User: The target is a dehydrogenase from Algoriphagus: MKYLIVFFMMALMAVPEGKSQTSNDRELISKTVQLYFDGMMQRDKAKLRQAFIPEARLIGYRGEDFTLTTFDTWAEATTKGEPRNPAVHKNEIVSIRVQGNAASVETELYWPGIYYYDFLTLMKIDGVWKIVNKSWSEKLL

The starting nanobody, numbered sequentially along its chain, is: QLQLVESGGGLVQAGGSMRLSCAASRNISGFIVGWHRQAPGKQRELVAKIFFKQTIYADSVKGRFTISRDNTKNTVYLQMNSLKVEDTAVYYCAAHDPMLPKTYWGQGTQVTVSS

Model: Every structure and effect on binding here is computed rather than measured, and reflects how a structure prediction model rates the interface.

User: What does Met99 to Val in the binder's CDR3 do?

Model: It ranks better and becomes the running best. The start has no reliable pose, whereas Val99 makes a backbone hydrogen bond to target Arg84. That bond needs no particular side chain, so it leaves valine's advantage unexplained.

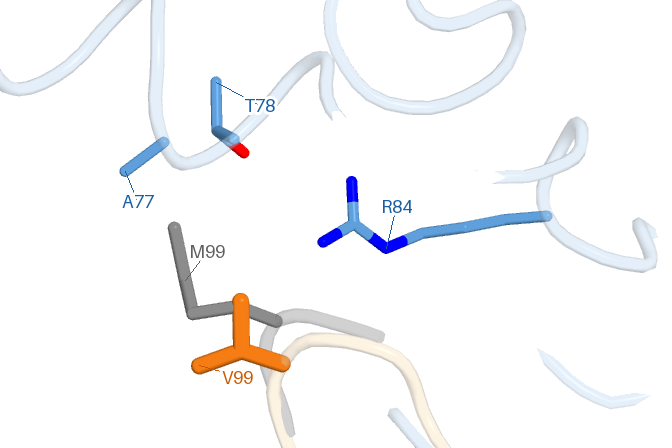
Met99 to Val, with the old side chain gray, the new one orange, and target Ala77, Thr78 and Arg84 blue. Here and below, any dashes link polar atoms that lie close in one sampled model; the text goes by what most predictions agree on, which may be fewer bonds.

User: And Phe52 to Gln, in CDR2?

Model: The predicted effect is strongly negative. Phe52 rests against target Arg62 and Gly63, and with glutamine the model cannot place the binder confidently. A flexible, polar side chain probably cannot replace the flat ring.

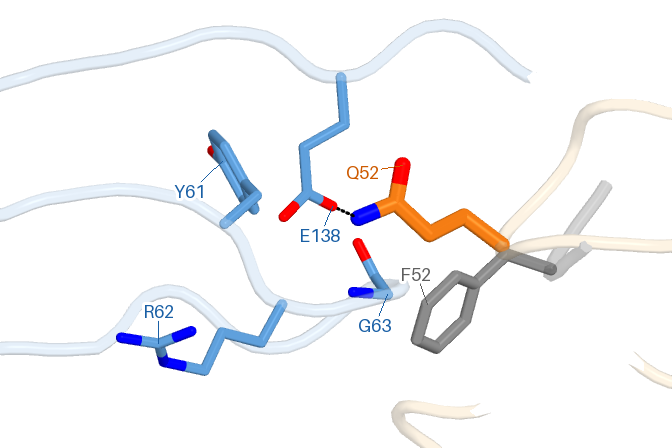
Phe52 to Gln beside target Tyr61, Arg62, Gly63 and Glu138.

User: What about Leu100 to Asp, in CDR3?

Model: This candidate comes out far behind. Leu100 makes a backbone hydrogen bond to target Arg43, while aspartate leaves no dependable pose. Although arginine is nearby, a short, charged side chain may unsettle the binder's loop here.

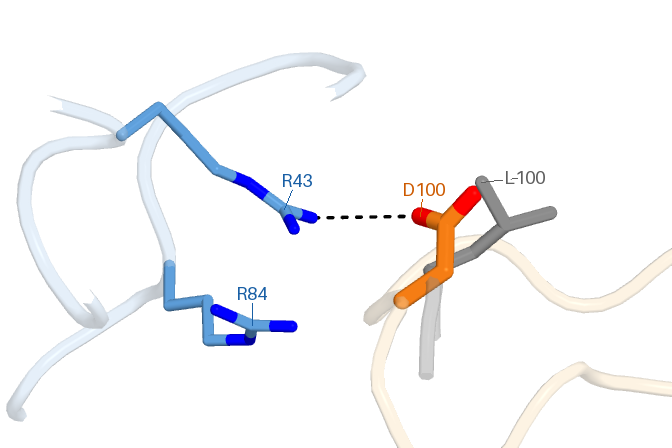
Leu100 to Asp near target Arg43 and Arg84.

User: How does Phe51 to Val, in CDR2, fare?

Model: It ranks far worse. Phe51 lies against target Ile114, Glu138 and Leu140, and valine gives no trustworthy placement. Valine is hydrophobic too, but probably too short to cover these strand residues.

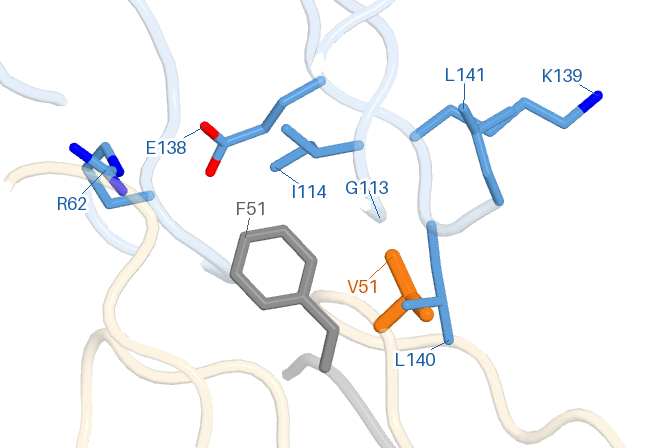
Phe51 to Val, overlaid on the earlier pose, near target Ile114, Glu138 and Leu140.

User: And Phe52 to Leu?

Model: It is far inferior by the score. The ring's contact with target Arg62 and Gly63 gives way to an uncertain pose, as with glutamine. This suggests that aromatic shape matters here beyond hydrophobicity.

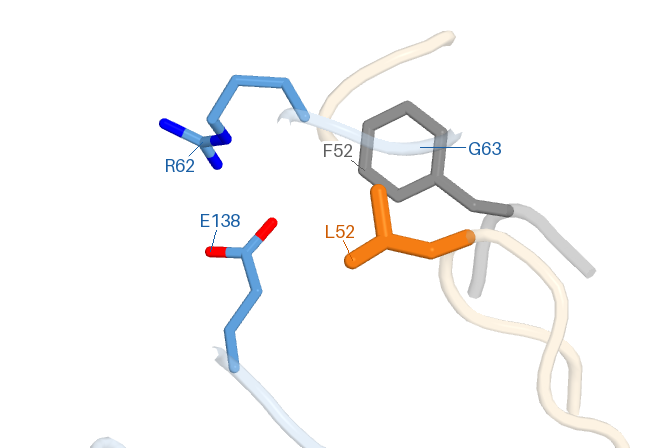
Phe52 to Leu, overlaid on the earlier pose, near target Arg62, Gly63 and Glu138.

User: What happens with Phe51 to Tyr?

Model: The predicted effect is positive, and Tyr51 joins Val99 in the running best. The ring still covers target Ile114, Glu138 and Leu140, and tyrosine adds a hydrogen bond to Glu138. Elsewhere, binder His96 settles against target Pro112, and Val99 gains a backbone hydrogen bond to target Arg43. The benefit may therefore reflect overall fit more than any single bond.

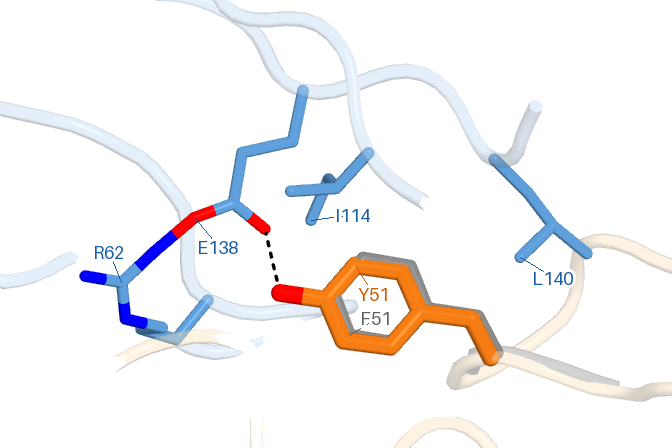
Phe51 to Tyr among target Arg62, Ile114, Glu138 and Leu140.

User: With Tyr51 present, what does Val99 to Met do?

Model: It comes out behind, so valine stays. Both residues make backbone hydrogen bonds to target Arg43 and Arg84, and methionine also reaches Ala77 and Thr78. However, binder His96 loses its packing against target Pro112, and Leu100 loses its backbone bond to target Arg43. The longer side chain may shift CDR3.

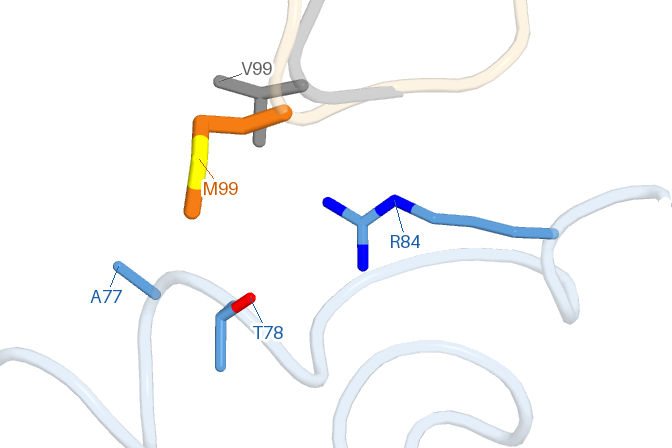
Val99 to Met beside target Ala77, Thr78 and Arg84.

User: What about Ile32 to Asp, in CDR1?

Model: This candidate ranks far worse. Ile32 nestles against target Gly113 and Leu140, and with aspartate no convincing complex emerges. Burying a charge on that nonpolar surface is probably costly.

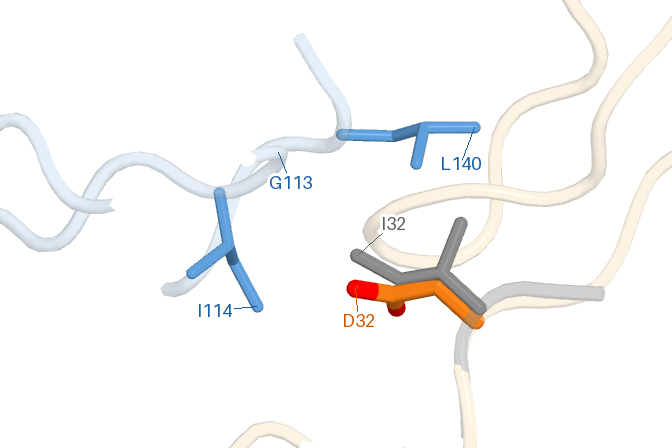
Ile32 to Asp, overlaid on the earlier pose, near target Gly113, Ile114 and Leu140.

User: And Ile32 to Arg?

Model: The predicted effect is again strongly negative. Isoleucine's fit against target Gly113 and Leu140 gives way to an unreliable pose. Since both charges fare badly, the site seems to prefer a compact hydrophobic residue.

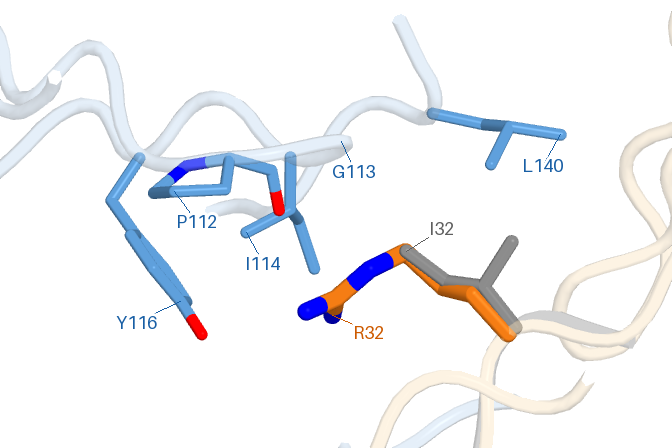
Ile32 to Arg, overlaid on the earlier pose, near target Gly113, Ile114, Tyr116 and Leu140.

User: How does Pro101 to Glu, in CDR3, compare?

Model: It comes out far ahead and enters the running best. Proline leans only on target His89. Glutamate lies against Arg84, His89 and Pro112, forming a salt bridge with Arg84 and a hydrogen bond to His89. Binder Leu100 also meets target Lys80, although Gln54 loses its bond to the target's Glu138 backbone and His96 its packing against Pro112. A negative charge probably suits this basic patch, and removing proline may also free the loop.

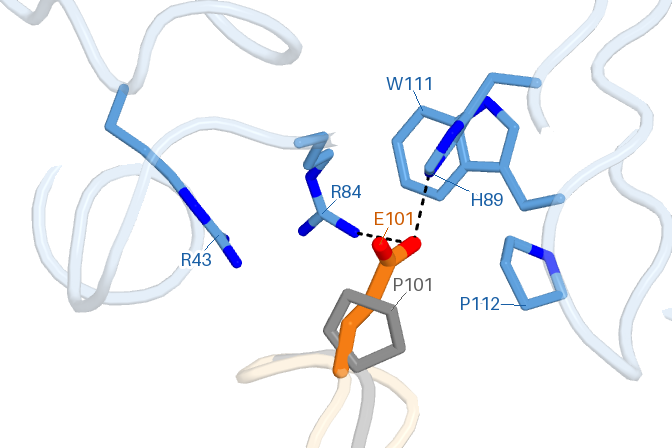
Pro101 to Glu among target Arg43, Arg84, His89, Trp111 and Pro112.

User: What does Val99 to Met do alongside Glu101?

Model: It ranks about the same, and Val99 stays. The backbone bonds to target Arg43 and Arg84 persist, and methionine adds contact with Ala77. Valine's advantage apparently depends on the surrounding sequence.

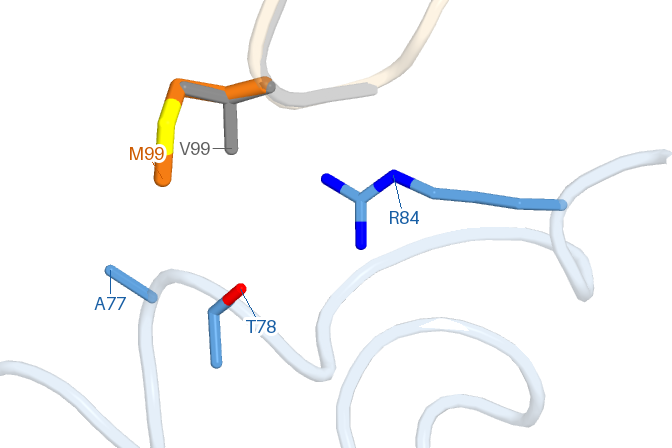
Val99 to Met near target Ala77, Thr78 and Arg84.

User: And His96 to Phe, in CDR3?

Model: The predicted effect is neutral, so histidine is kept. Its hydrogen bond to the backbone of target Pro112 is traded for packing against that proline. Binder Ile32 and Pro98 gain contact with target Ile114, and Gln54 regains its bond to the Glu138 backbone. Meanwhile, Leu100 loses its bond to target Arg43, and Glu101 its packing against target His89. These changes may cancel out.

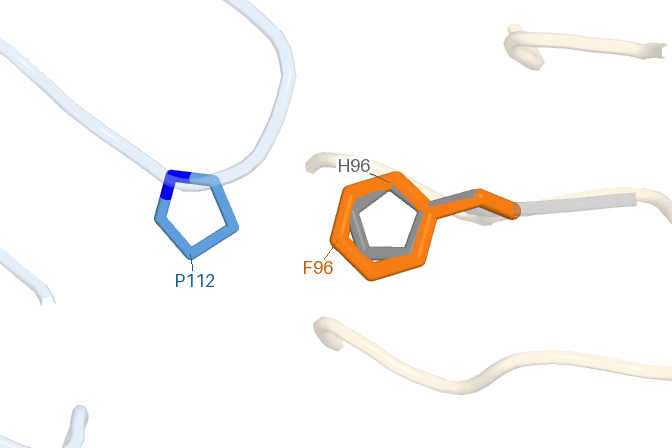
His96 to Phe beside target Pro112.

User: What about Glu101 to Asp?

Model: It comes out level, and Glu101 remains. Glutamate's salt bridge and hydrogen bond give way to glancing contacts with target Arg43, Arg84, Asn85, His89 and Pro112, while binder Pro98 gains a backbone hydrogen bond to Arg84. Charge may thus matter more here than exact geometry.

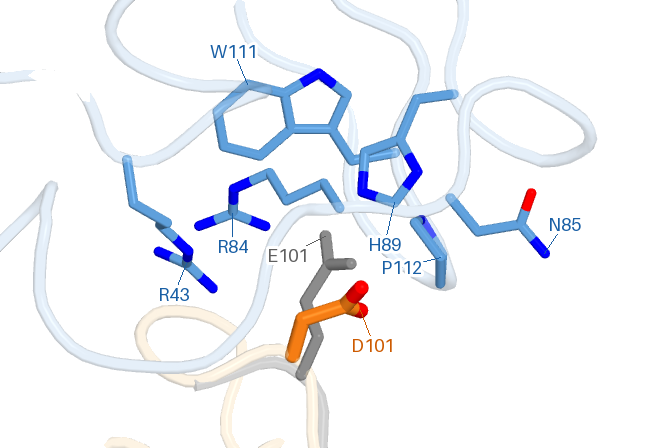
Glu101 to Asp among target Arg43, Arg84, Asn85, His89 and Pro112.

User: How does Val33 to Met, in CDR1, fare?

Model: It is about equal by the score and is not carried forward. Neither residue touches the target consistently, which probably explains the tolerance, though binder Pro98 picks up contact with target Ile114.

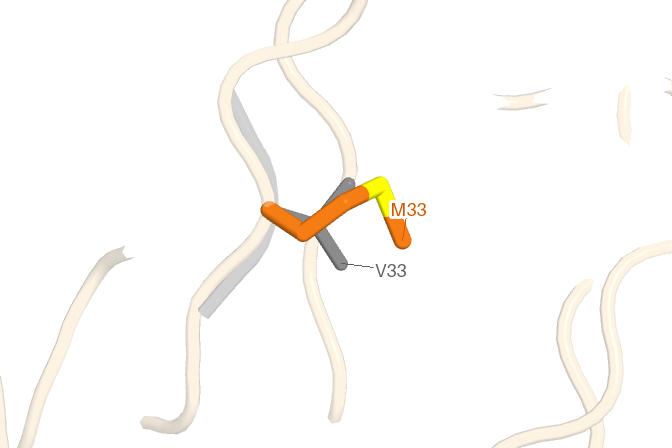
Val33 to Met, with no target residue close enough to draw.

User: And Tyr51 to Glu?

Model: This candidate ranks far worse. Tyrosine covers target Ile114, Glu138 and Leu140, whereas glutamate leaves the binder without a clear placement. It probably both gives up hydrophobic contact and repels Glu138.

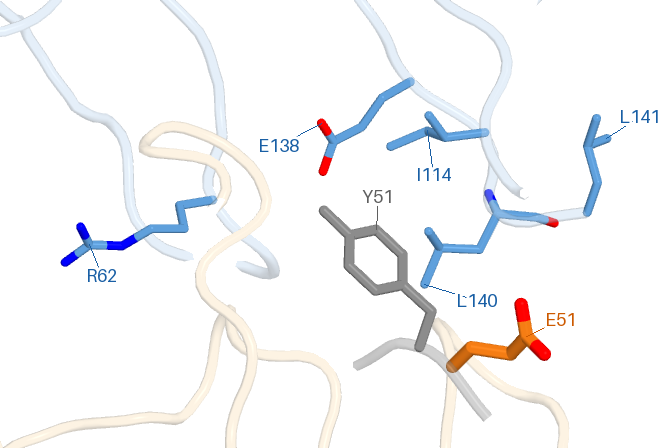
Tyr51 to Glu near target Arg62, Ile114, Glu138 and Leu140.

User: What does Tyr51 to Leu do?

Model: The prediction is roughly a tie, so Tyr51 stays. Leucine keeps contact with target Ile114 and Leu140 but neither packs against Glu138 nor bonds to it. Binder Gln54 regains its bond to the Glu138 backbone, while His96 loses its bond to target Pro112. Sufficient hydrophobic bulk seems to be the main requirement, with tyrosine's hydrogen bond dispensable.

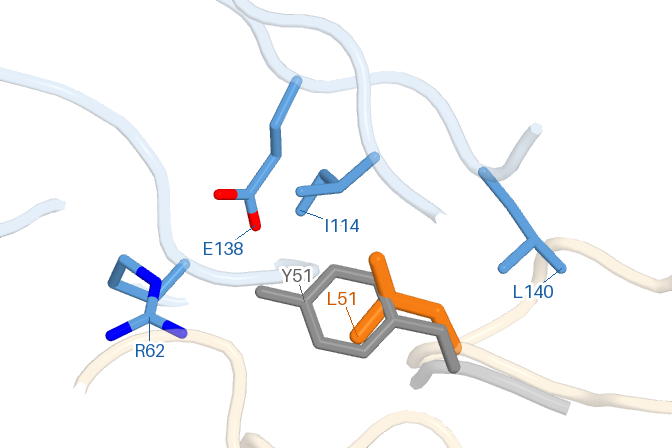
Tyr51 to Leu beside target Arg62, Ile114, Glu138 and Leu140.

User: Which candidate ranks highest overall?

Model: The one carrying Met99 to Val, Phe51 to Tyr and Pro101 to Glu, which ranks far better than the start and has a confidently predicted interface: QLQLVESGGGLVQAGGSMRLSCAASRNISGFIVGWHRQAPGKQRELVAKIYFKQTIYADSVKGRFTISRDNTKNTVYLQMNSLKVEDTAVYYCAAHDPVLEKTYWGQGTQVTVSS

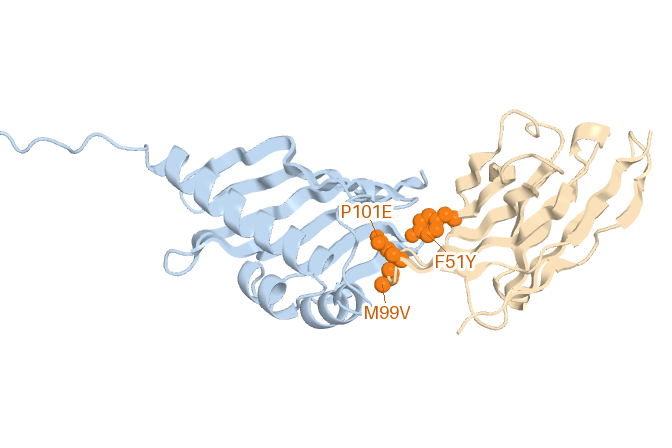
The whole final complex, with the target pale blue, the binder pale orange and side chains that differ from the start as orange spheres.

User: What does this target want from a binder?

Model: The predictions favor hydrophobic cover over target Gly113, Ile114 and Leu140, supplied by binder Ile32 and a bulky residue at 51, such as tyrosine or leucine. They also favor an aromatic ring at 52 against target Arg62 and Gly63.

In CDR3, they favor an acidic residue at 101 near target Arg84 and His89. Val99 and Leu100 supply backbone hydrogen bonds to the neighboring arginines, and methionine at 99 at best matches valine. Positions 33 and 96 tolerate the one substitution tried at each.

Binder Lys49, Gln54 and Ile56 meet the target around Leu140 and Leu141, and Lys53 forms a salt bridge with target Glu64, though no edit tests these positions. The predictions argue against charge at 32, valine or glutamate at 51, glutamine or leucine at 52, and aspartate at 100.